# A nanobody interface with holo-[acyl-carrier-protein] synthase

The target is holo-[acyl-carrier-protein] synthase from Actinomycetota.

Target sequence: MSVGIDVVDVGRLKEALSRTPELEERLFTPAERDYCETKVDPSVHLAGTLAAKEAVMKALHLVPLIVWASRIEVLRDPSGAPHARVSGSSANIELSISHDGPVAAAIAIAGHTRAPDRATELGPWLDKIGEAI

Starting nanobody, numbered sequentially along the chain: EVQLVESGGGLVQPGGSLRLSCAASGFTFSKWGMSWVRQAPGKGLEWIGRILYNGNTDYNPSLESLVTISRDNSKNTLYLQMNSLRAEDTATYYCARGGLFPRSRPDKVRYWGQGTTVTVSS

Folding the sequences together gives this model.
């Protein structure tokens, strides 16, 4: 079991994308951009998507971001719940994204096997992992 | 540099049809959703619809029966077909990069064309 967490400054990302138009195509897939563009402020959701990619990279020990950003796709189901798809990996990844004010954050848990009798119970694992760090 | 140039506007009679084009350059067109928006004289912006990178479309429900959005990735061109035009369809029509949806704020759109004017009049 591996865990990754990442935090992204929304304003800094927005400015970086403005200065370097090619960066948005490099960091995000078309599906991710189309999803984020449905939101009131797309930059907030782009930051959450990047945080998720970086969290997944940390959990799977993948480097560098330039190589892996387009190979890690963060999709949303109809409820808005995020799912990660990683090229060349069948790893089971559980993902959570949150944003508040100027910051977006994500946590990714890889290799975690959900117990059959407690499939929706994830909180105790996250608490234990957080305390160990 | 990202550029969007609309064309195909002009004068058309009520009940007529018109096809607008948006020529795109400076980015990988096939990897981006695109949108059409219009602004009638003295009015705010009205979202017409969008086409996603995969070709799926969504339309303003009030216009859905009158418009069709398409794209030709080999020509880097976005199209808006309009049919059964009415005087209230008189507006400046803009294309934008991004799959804008009704909840998206227009002030958050970074790349617009300069617009093409459609006048529906007898």
């Amino acid at each position: 079991m591996s865990v990754g967490i990442d935090v992204v400054d929304v304003g800094r990302l927005k400015e970086a994308l403005s200065r370097t138009p090619e960066l948005e195509e490099r960091l995000f897939t078309p599906a991710e951009r189309d999803y984020c563009e449905t939101k009131v402020d797309p930059s907030v959701h782009l930051a959450g998507t990047l945080a998720a990619k970086e969290a997944v990279m940390k959990a799977l020990h993948l480097v560098p971001l330039i190589v892996w950003a387009s190979r890690i796709e963060v999709l949303r189901d109809p409820s808005g719940a995020p799912h990660a798809r990683v090229s060349g990996s069948s790893a089971n990844i559980e993902l959570s994204i949150s944003h508040d004010g100027p910051v977006a954050a994500a946590i990714a848990i890889a290799g975690h096997t959900r117990a059959p009798d407690r499939a929706t119970e994830l909180g105790p694992w996250l608490d234990k992992i957080g305390e160990a760090i | 540099e990202v550029q969007l140039v609309e064309s195909g506007g002009g004068l058309v009679q009520p009940g007529g049809s018109l096809r607008l084009s948006c020529a795109a350059s400076g980015f990988t067109f096939s990897k981006w959703g695109m949108s059409w928006v219009r602004q009638a004289p003295g009015k705010g912006l009205e979202w017409i619809g969008r086409i996603l990178y995969n070709g799926n479309t969504d339309y303003n429900p009030s216009l859905e029966s009158l418009v069709t959005i398409s794209r030709d990735n080999s020509k880097n061109t976005l199209y808006l077909q309009m049919n059964s035009l009415r005087a209230e369809d008189t507006a400046t029509y803009y294309c934008a990069r991004g799959g804008l949806f009704p909840r998206s704020r227009p002030d958050k759109v970074r790349y617009w064309g300069q617009g093409t004017t459609v006048t529906v009049s007898s």

All structures and effects described here are predictions, and none rests on a binding measurement.

## CDR3 and CDR1 along the target's helices

Trial 1, G99Y/Y111F, is expected to hurt, so the starting design remains the baseline. In that design, the G99 backbone hydrogen-bonds to target E37, and Y111 grazes target P21. The variant has no reliable pose; tyrosine may crowd position 99, although neither mutation is tested alone.

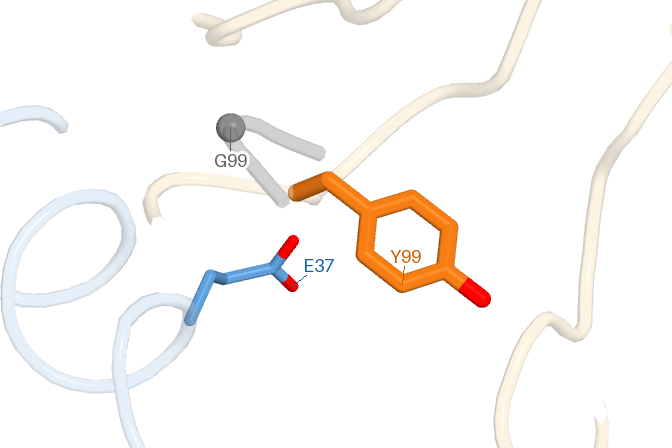
G99Y overlaid on the baseline pose near target E37, with the old residue in gray, the new in orange and the target in blue. The close-ups each come from a single predicted structure, whose polar contacts are dashed; the description keeps to bonds found in a majority of the models.

Trial 2, W32K, is expected to hurt and is discarded. W32 lies against target E24, E25 and R33 and hydrogen-bonds to E25. With lysine, the nanobody cannot be placed confidently, suggesting that a broad ring matters more here than a charge complementary to the glutamates.

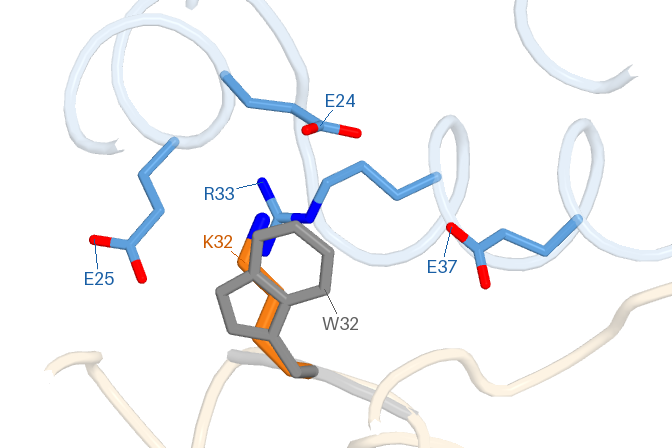
W32K overlaid on the baseline pose, with target E24, E25, R33 and E37.

In trial 3, K31S is expected to help and enters the baseline. Serine keeps lysine's packing against target P30 and its backbone hydrogen bond to target R33, while adding a side-chain bond to R33. A short hydroxyl plausibly suits this arginine better than another positive charge.

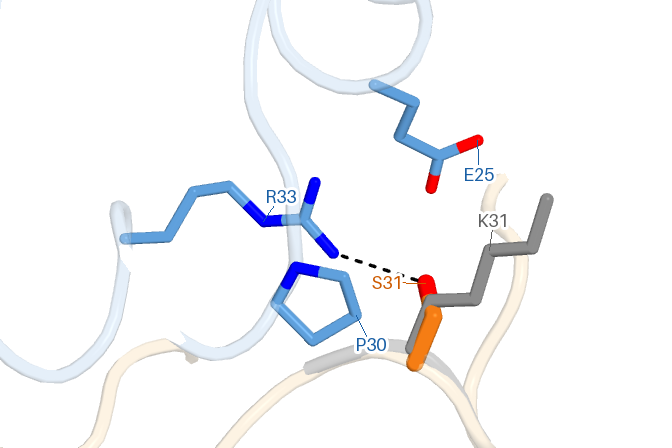
K31S beside target E25, P30 and R33.

Trial 4, R105Q/K108R, is expected to hurt substantially and is dropped. In the baseline, R105 rests on target V40, while K108 forms a salt bridge with target D41 near the like-charged target K14. The variant's pose is too uncertain to show whether lost charge or added bulk is responsible.

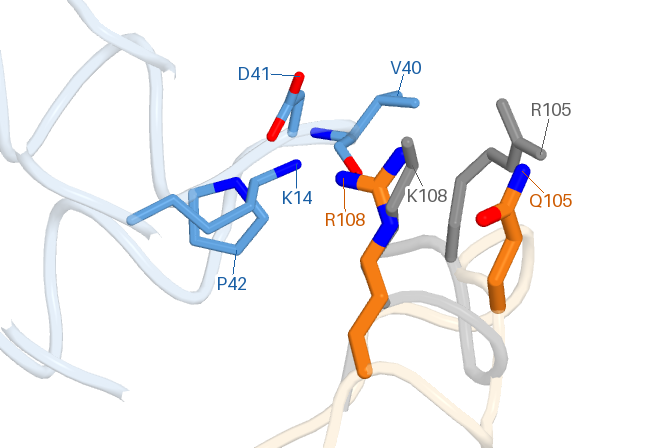
R105Q/K108R with target K14, V40, D41 and P42.

Trial 5 introduces G98Y/Y111P, which is expected to hurt greatly and is rejected. G98 and Y111 only brush target E37 and P21, respectively, and no dependable pose emerges after mutation. Such light contacts explain little, but replacing glycine or introducing proline could distort the base of CDR3.

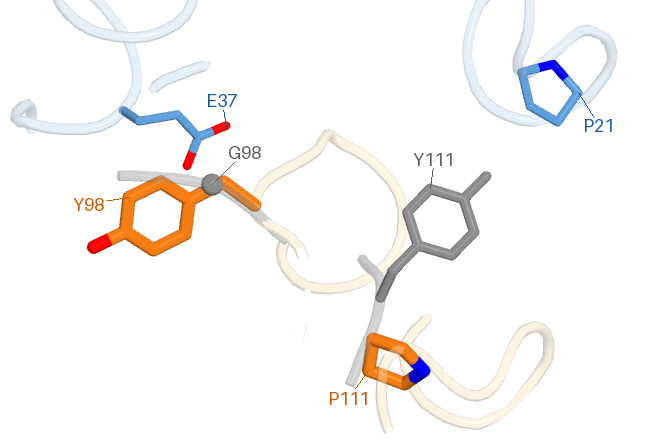
G98Y/Y111P near target P21 and E37.

In trial 6, G99A/S104A is expected to make little difference, and the baseline stands. The hydrogen bonds from G99 and S104 to target E37 disappear, as does R105's packing on target V40. A99 merely skims target D34, E37 and T38, so the contacts leave this tolerance unexplained.

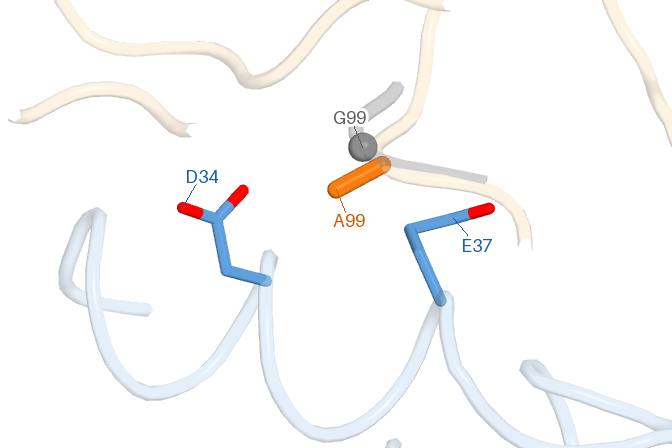
G99A beside target D34 and E37.

Trial 7, S31K/S104A, is expected to hurt and is not kept. It removes the hydroxyls that bond to target R33 and the target E37 backbone, and the resulting pose is unreliable. This agrees with the earlier preference for S31, although S104A may contribute.

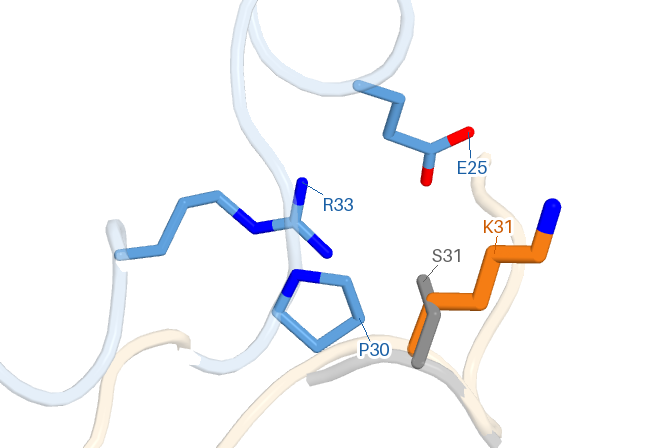
S31K with target E25, P30 and R33.

## CDR3 at the helix end and adjoining loop

Trial 8, G99A/F101G, is expected to help, and both mutations are carried forward. Position 99 trades its backbone bond to target E37 for packing against target D34. Position 101 gives up packing on target T38 and only grazes E37. Glycine may let the loop settle more comfortably, but neither mutation can be credited alone.

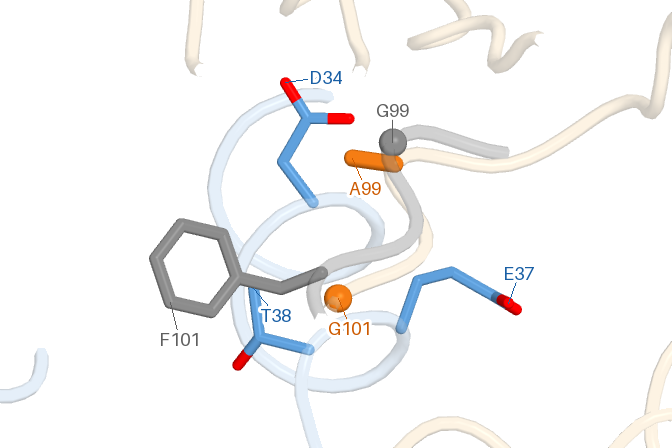
G99A/F101G with target D34, E37 and T38.

In trial 9, S104T/K108A is expected to help greatly and joins the baseline. Whereas S104 bonds only to the backbone of target E37, T104 reaches those of E37, T38 and K39 and packs against target P42. A108 also meets P42, giving up lysine's salt bridge to target D41 and its proximity to target K14.

Elsewhere, W32 gains packing and A99 a backbone bond with target E37, while R50 settles against target T38. Threonine may cap the helix end as alanine relieves charge repulsion, although their contributions are not separated.

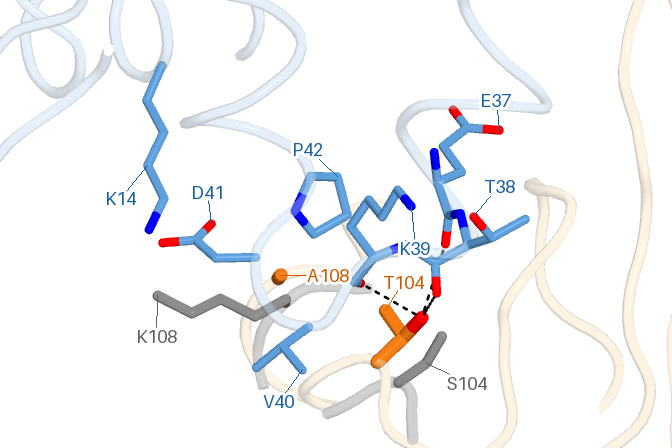
S104T/K108A with target K14 and the stretch from E37 to P42.

Trial 10, G33P/T104V, is expected to hurt severely and is discarded. The baseline's G33 backbone bonds to target D34, and T104 to the target's helix end. No trustworthy pose remains. Proline lacks a backbone amide hydrogen and valine lacks a hydroxyl, so either could break this network.

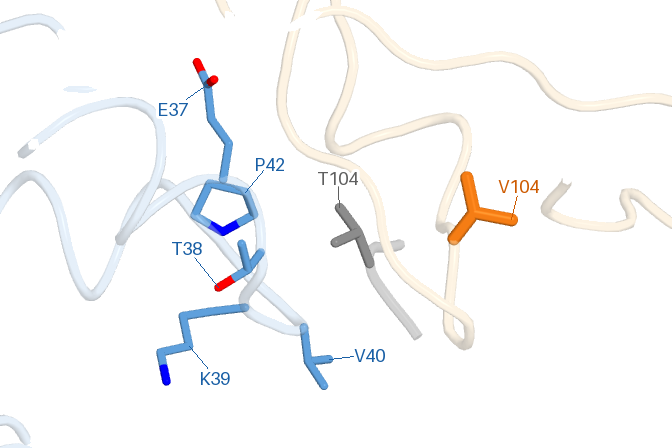
T104V overlaid on the baseline pose, with target E37, T38, K39, V40 and P42.

For trial 11, R103N/P106L, the expected effect is neutral, and the baseline is retained. Either residue at 103 only brushes target V40, and neither at 106 makes lasting contact. Their peripheral placement may explain the tolerance, although R50's packing on target T38 and R97's salt bridge to target E24 are lost.

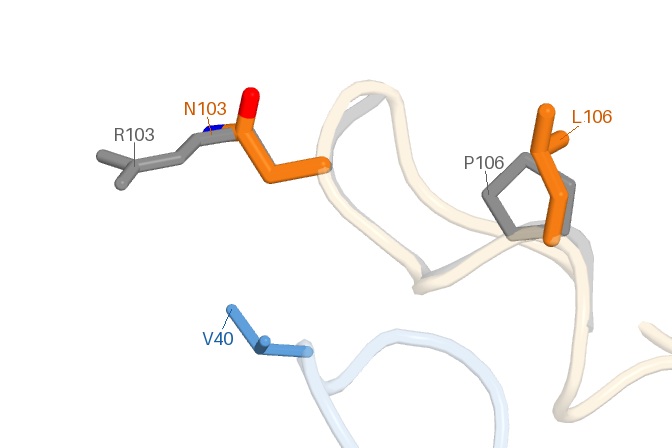
R103N/P106L near target V40.

## CDR2 and CDR1 around target D34

Trial 12, Y53R/R105L, is expected to hurt considerably and is rejected. Y53 packs against target P30 and A31 and bonds through its backbone to target D34. Arginine retains only the P30 packing and adds a salt bridge to D34. L105 preserves the packing and backbone bond that R105 now makes with target V40, but loses its salt bridge to target D41.

Contacts of S31, G33 and R50 with target P30, D34 and T38, respectively, also vanish, suggesting a wider disturbance that the new salt bridge cannot offset.

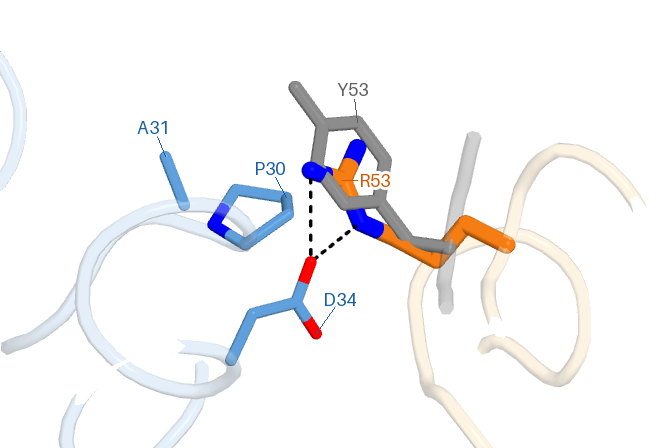
Y53R with target P30, A31 and D34.

In trial 13, G33R is expected to hurt badly and is dropped. Glycine's backbone bonds to target D34, whereas the arginine variant finds no convincing pose. The nanobody probably approaches too closely here to accommodate a long side chain, even one of complementary charge.

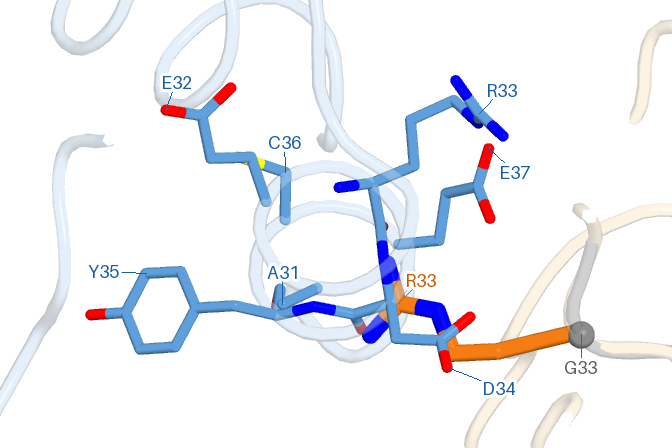
G33R overlaid on the baseline pose, against target residues A31 to E37.

Trial 14 combines L52G/Y53M, is expected to hurt greatly and is not retained. M53 reproduces tyrosine's contacts with target P30, A31 and D34, but G52 loses most of leucine's contact with D34. A99 also loses a backbone bond to target T38. Reduced packing is a plausible cause, though the mutations are not separated.

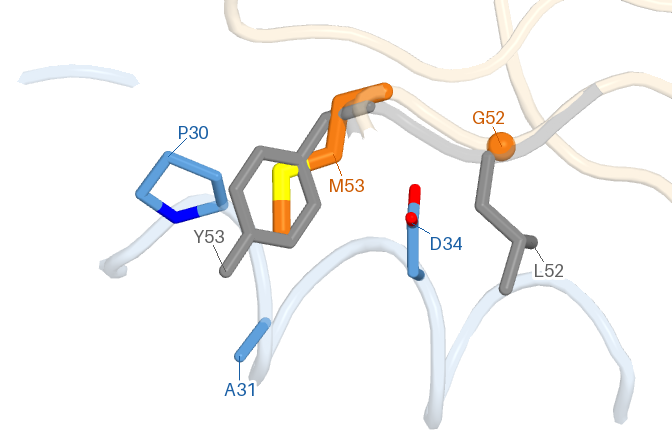
L52G/Y53M beside target P30, A31 and D34.

Trial 15, L52H/Y53R, is expected to hurt, leaving the baseline unchanged. H52 loses leucine's hold on target D34, while the binder's R53 again forms a salt bridge there in place of tyrosine's backbone bond and packing on target A31. S31, G33 and R50 lose the same contacts as in trial 12, which points to the shared Y53R without isolating it.

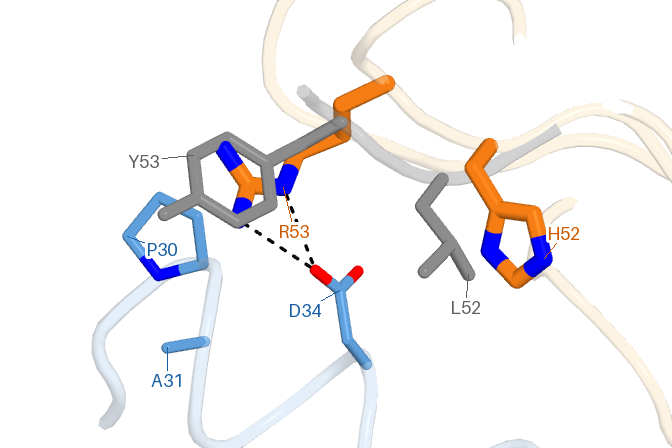
L52H/Y53R with target P30, A31 and D34.

## Polar contacts across the CDRs

In trial 16, R105K is expected to change little and is not adopted. Lysine maintains the packing and backbone bond with target V40 but lacks the salt bridge to target D41, which therefore appears dispensable, at least while the positive charge remains.

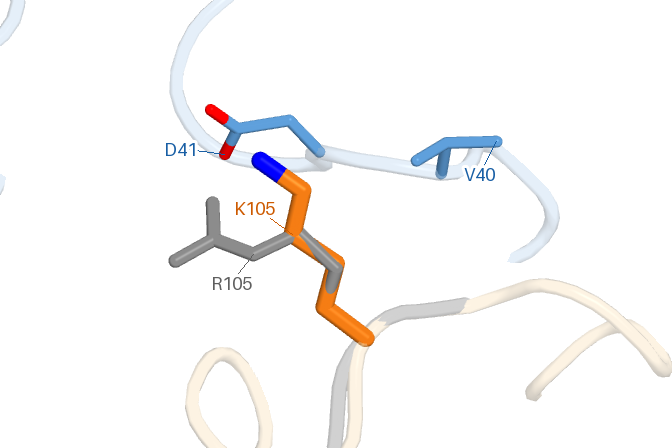
R105K beside target V40 and D41.

Trial 17, Y53H, is expected to be neutral, so tyrosine stays. Histidine preserves the contacts with target P30, A31 and D34, adding packing and a side-chain hydrogen bond to D34. Either ring seems adequate, perhaps because the added bond merely replaces one to water.

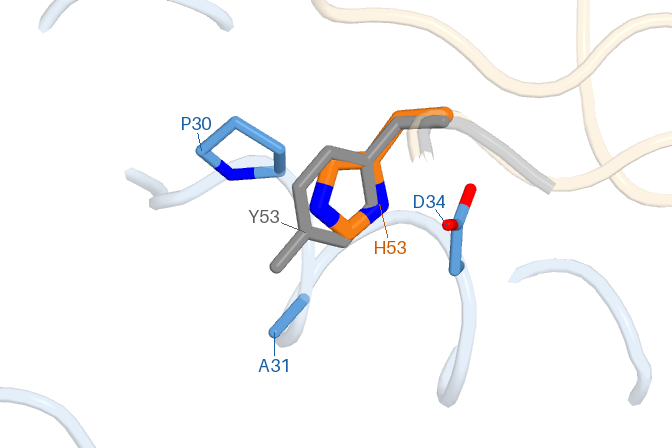
Y53H against target P30, A31 and D34.

Trial 18, T28V/G98Y, is expected to hurt substantially and is rejected. V28 loses threonine's backbone and side-chain bonds to target E25. Unlike glycine, Y98 bonds to target E24 and packs against target E37 and P42, but R97's salt bridge to E24 and A99's backbone bond to target T38 disappear. The new contacts apparently fail to repay these losses.

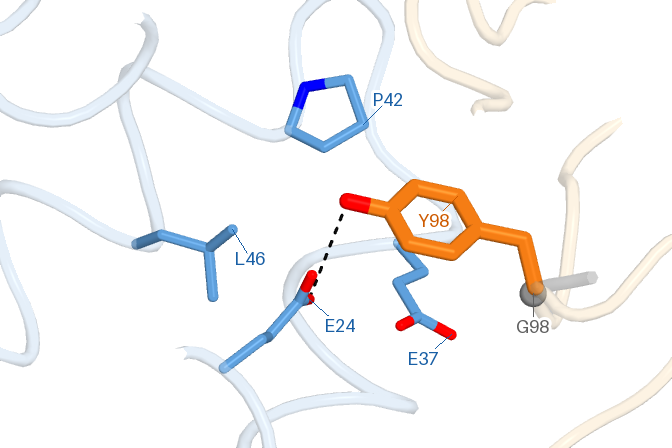
G98Y among target E24, E37, P42 and L46.

## The interface as a whole

The best design carries K31S/G99A/F101G/S104T/K108A. It has a confidently modelled interface and is predicted to be far better than the starting nanobody.

Its sequence: EVQLVESGGGLVQPGGSLRLSCAASGFTFSSWGMSWVRQAPGKGLEWIGRILYNGNTDYNPSLESLVTISRDNSKNTLYLQMNSLRAEDTATYYCARGALGPRTRPDAVRYWGQGTTVTVSS

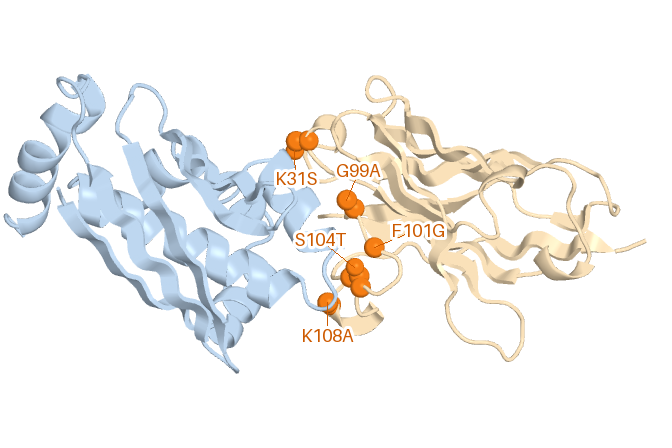
The final complex, with the target in pale blue, the nanobody in pale orange and the mutated side chains as orange spheres.

The predictions favor a binder that fits closely along the target from E24 to P42. In CDR1, this means hydroxyl-bearing T28 and S31 facing target E25 and R33, a broad ring at 32, and glycine at 33 against target D34. In CDR2, they favor leucine at 52 and tyrosine or histidine at 53, over target P30 and A31.

In CDR3, the preferred combination has small residues at 98, 99, 101 and 108, with T104 bonding to the target backbone at the helix end. Arginine or lysine at 105 lies against target V40, while R97 and R110 pair with target E24.

The predictions argue against adding positive charge at 31, 32, 33 or probably 53 simply because acidic target residues lie nearby. They also disfavor variants that put bulk at 98 or 99, or that gain a local contact at the expense of the surrounding backbone hydrogen bonds.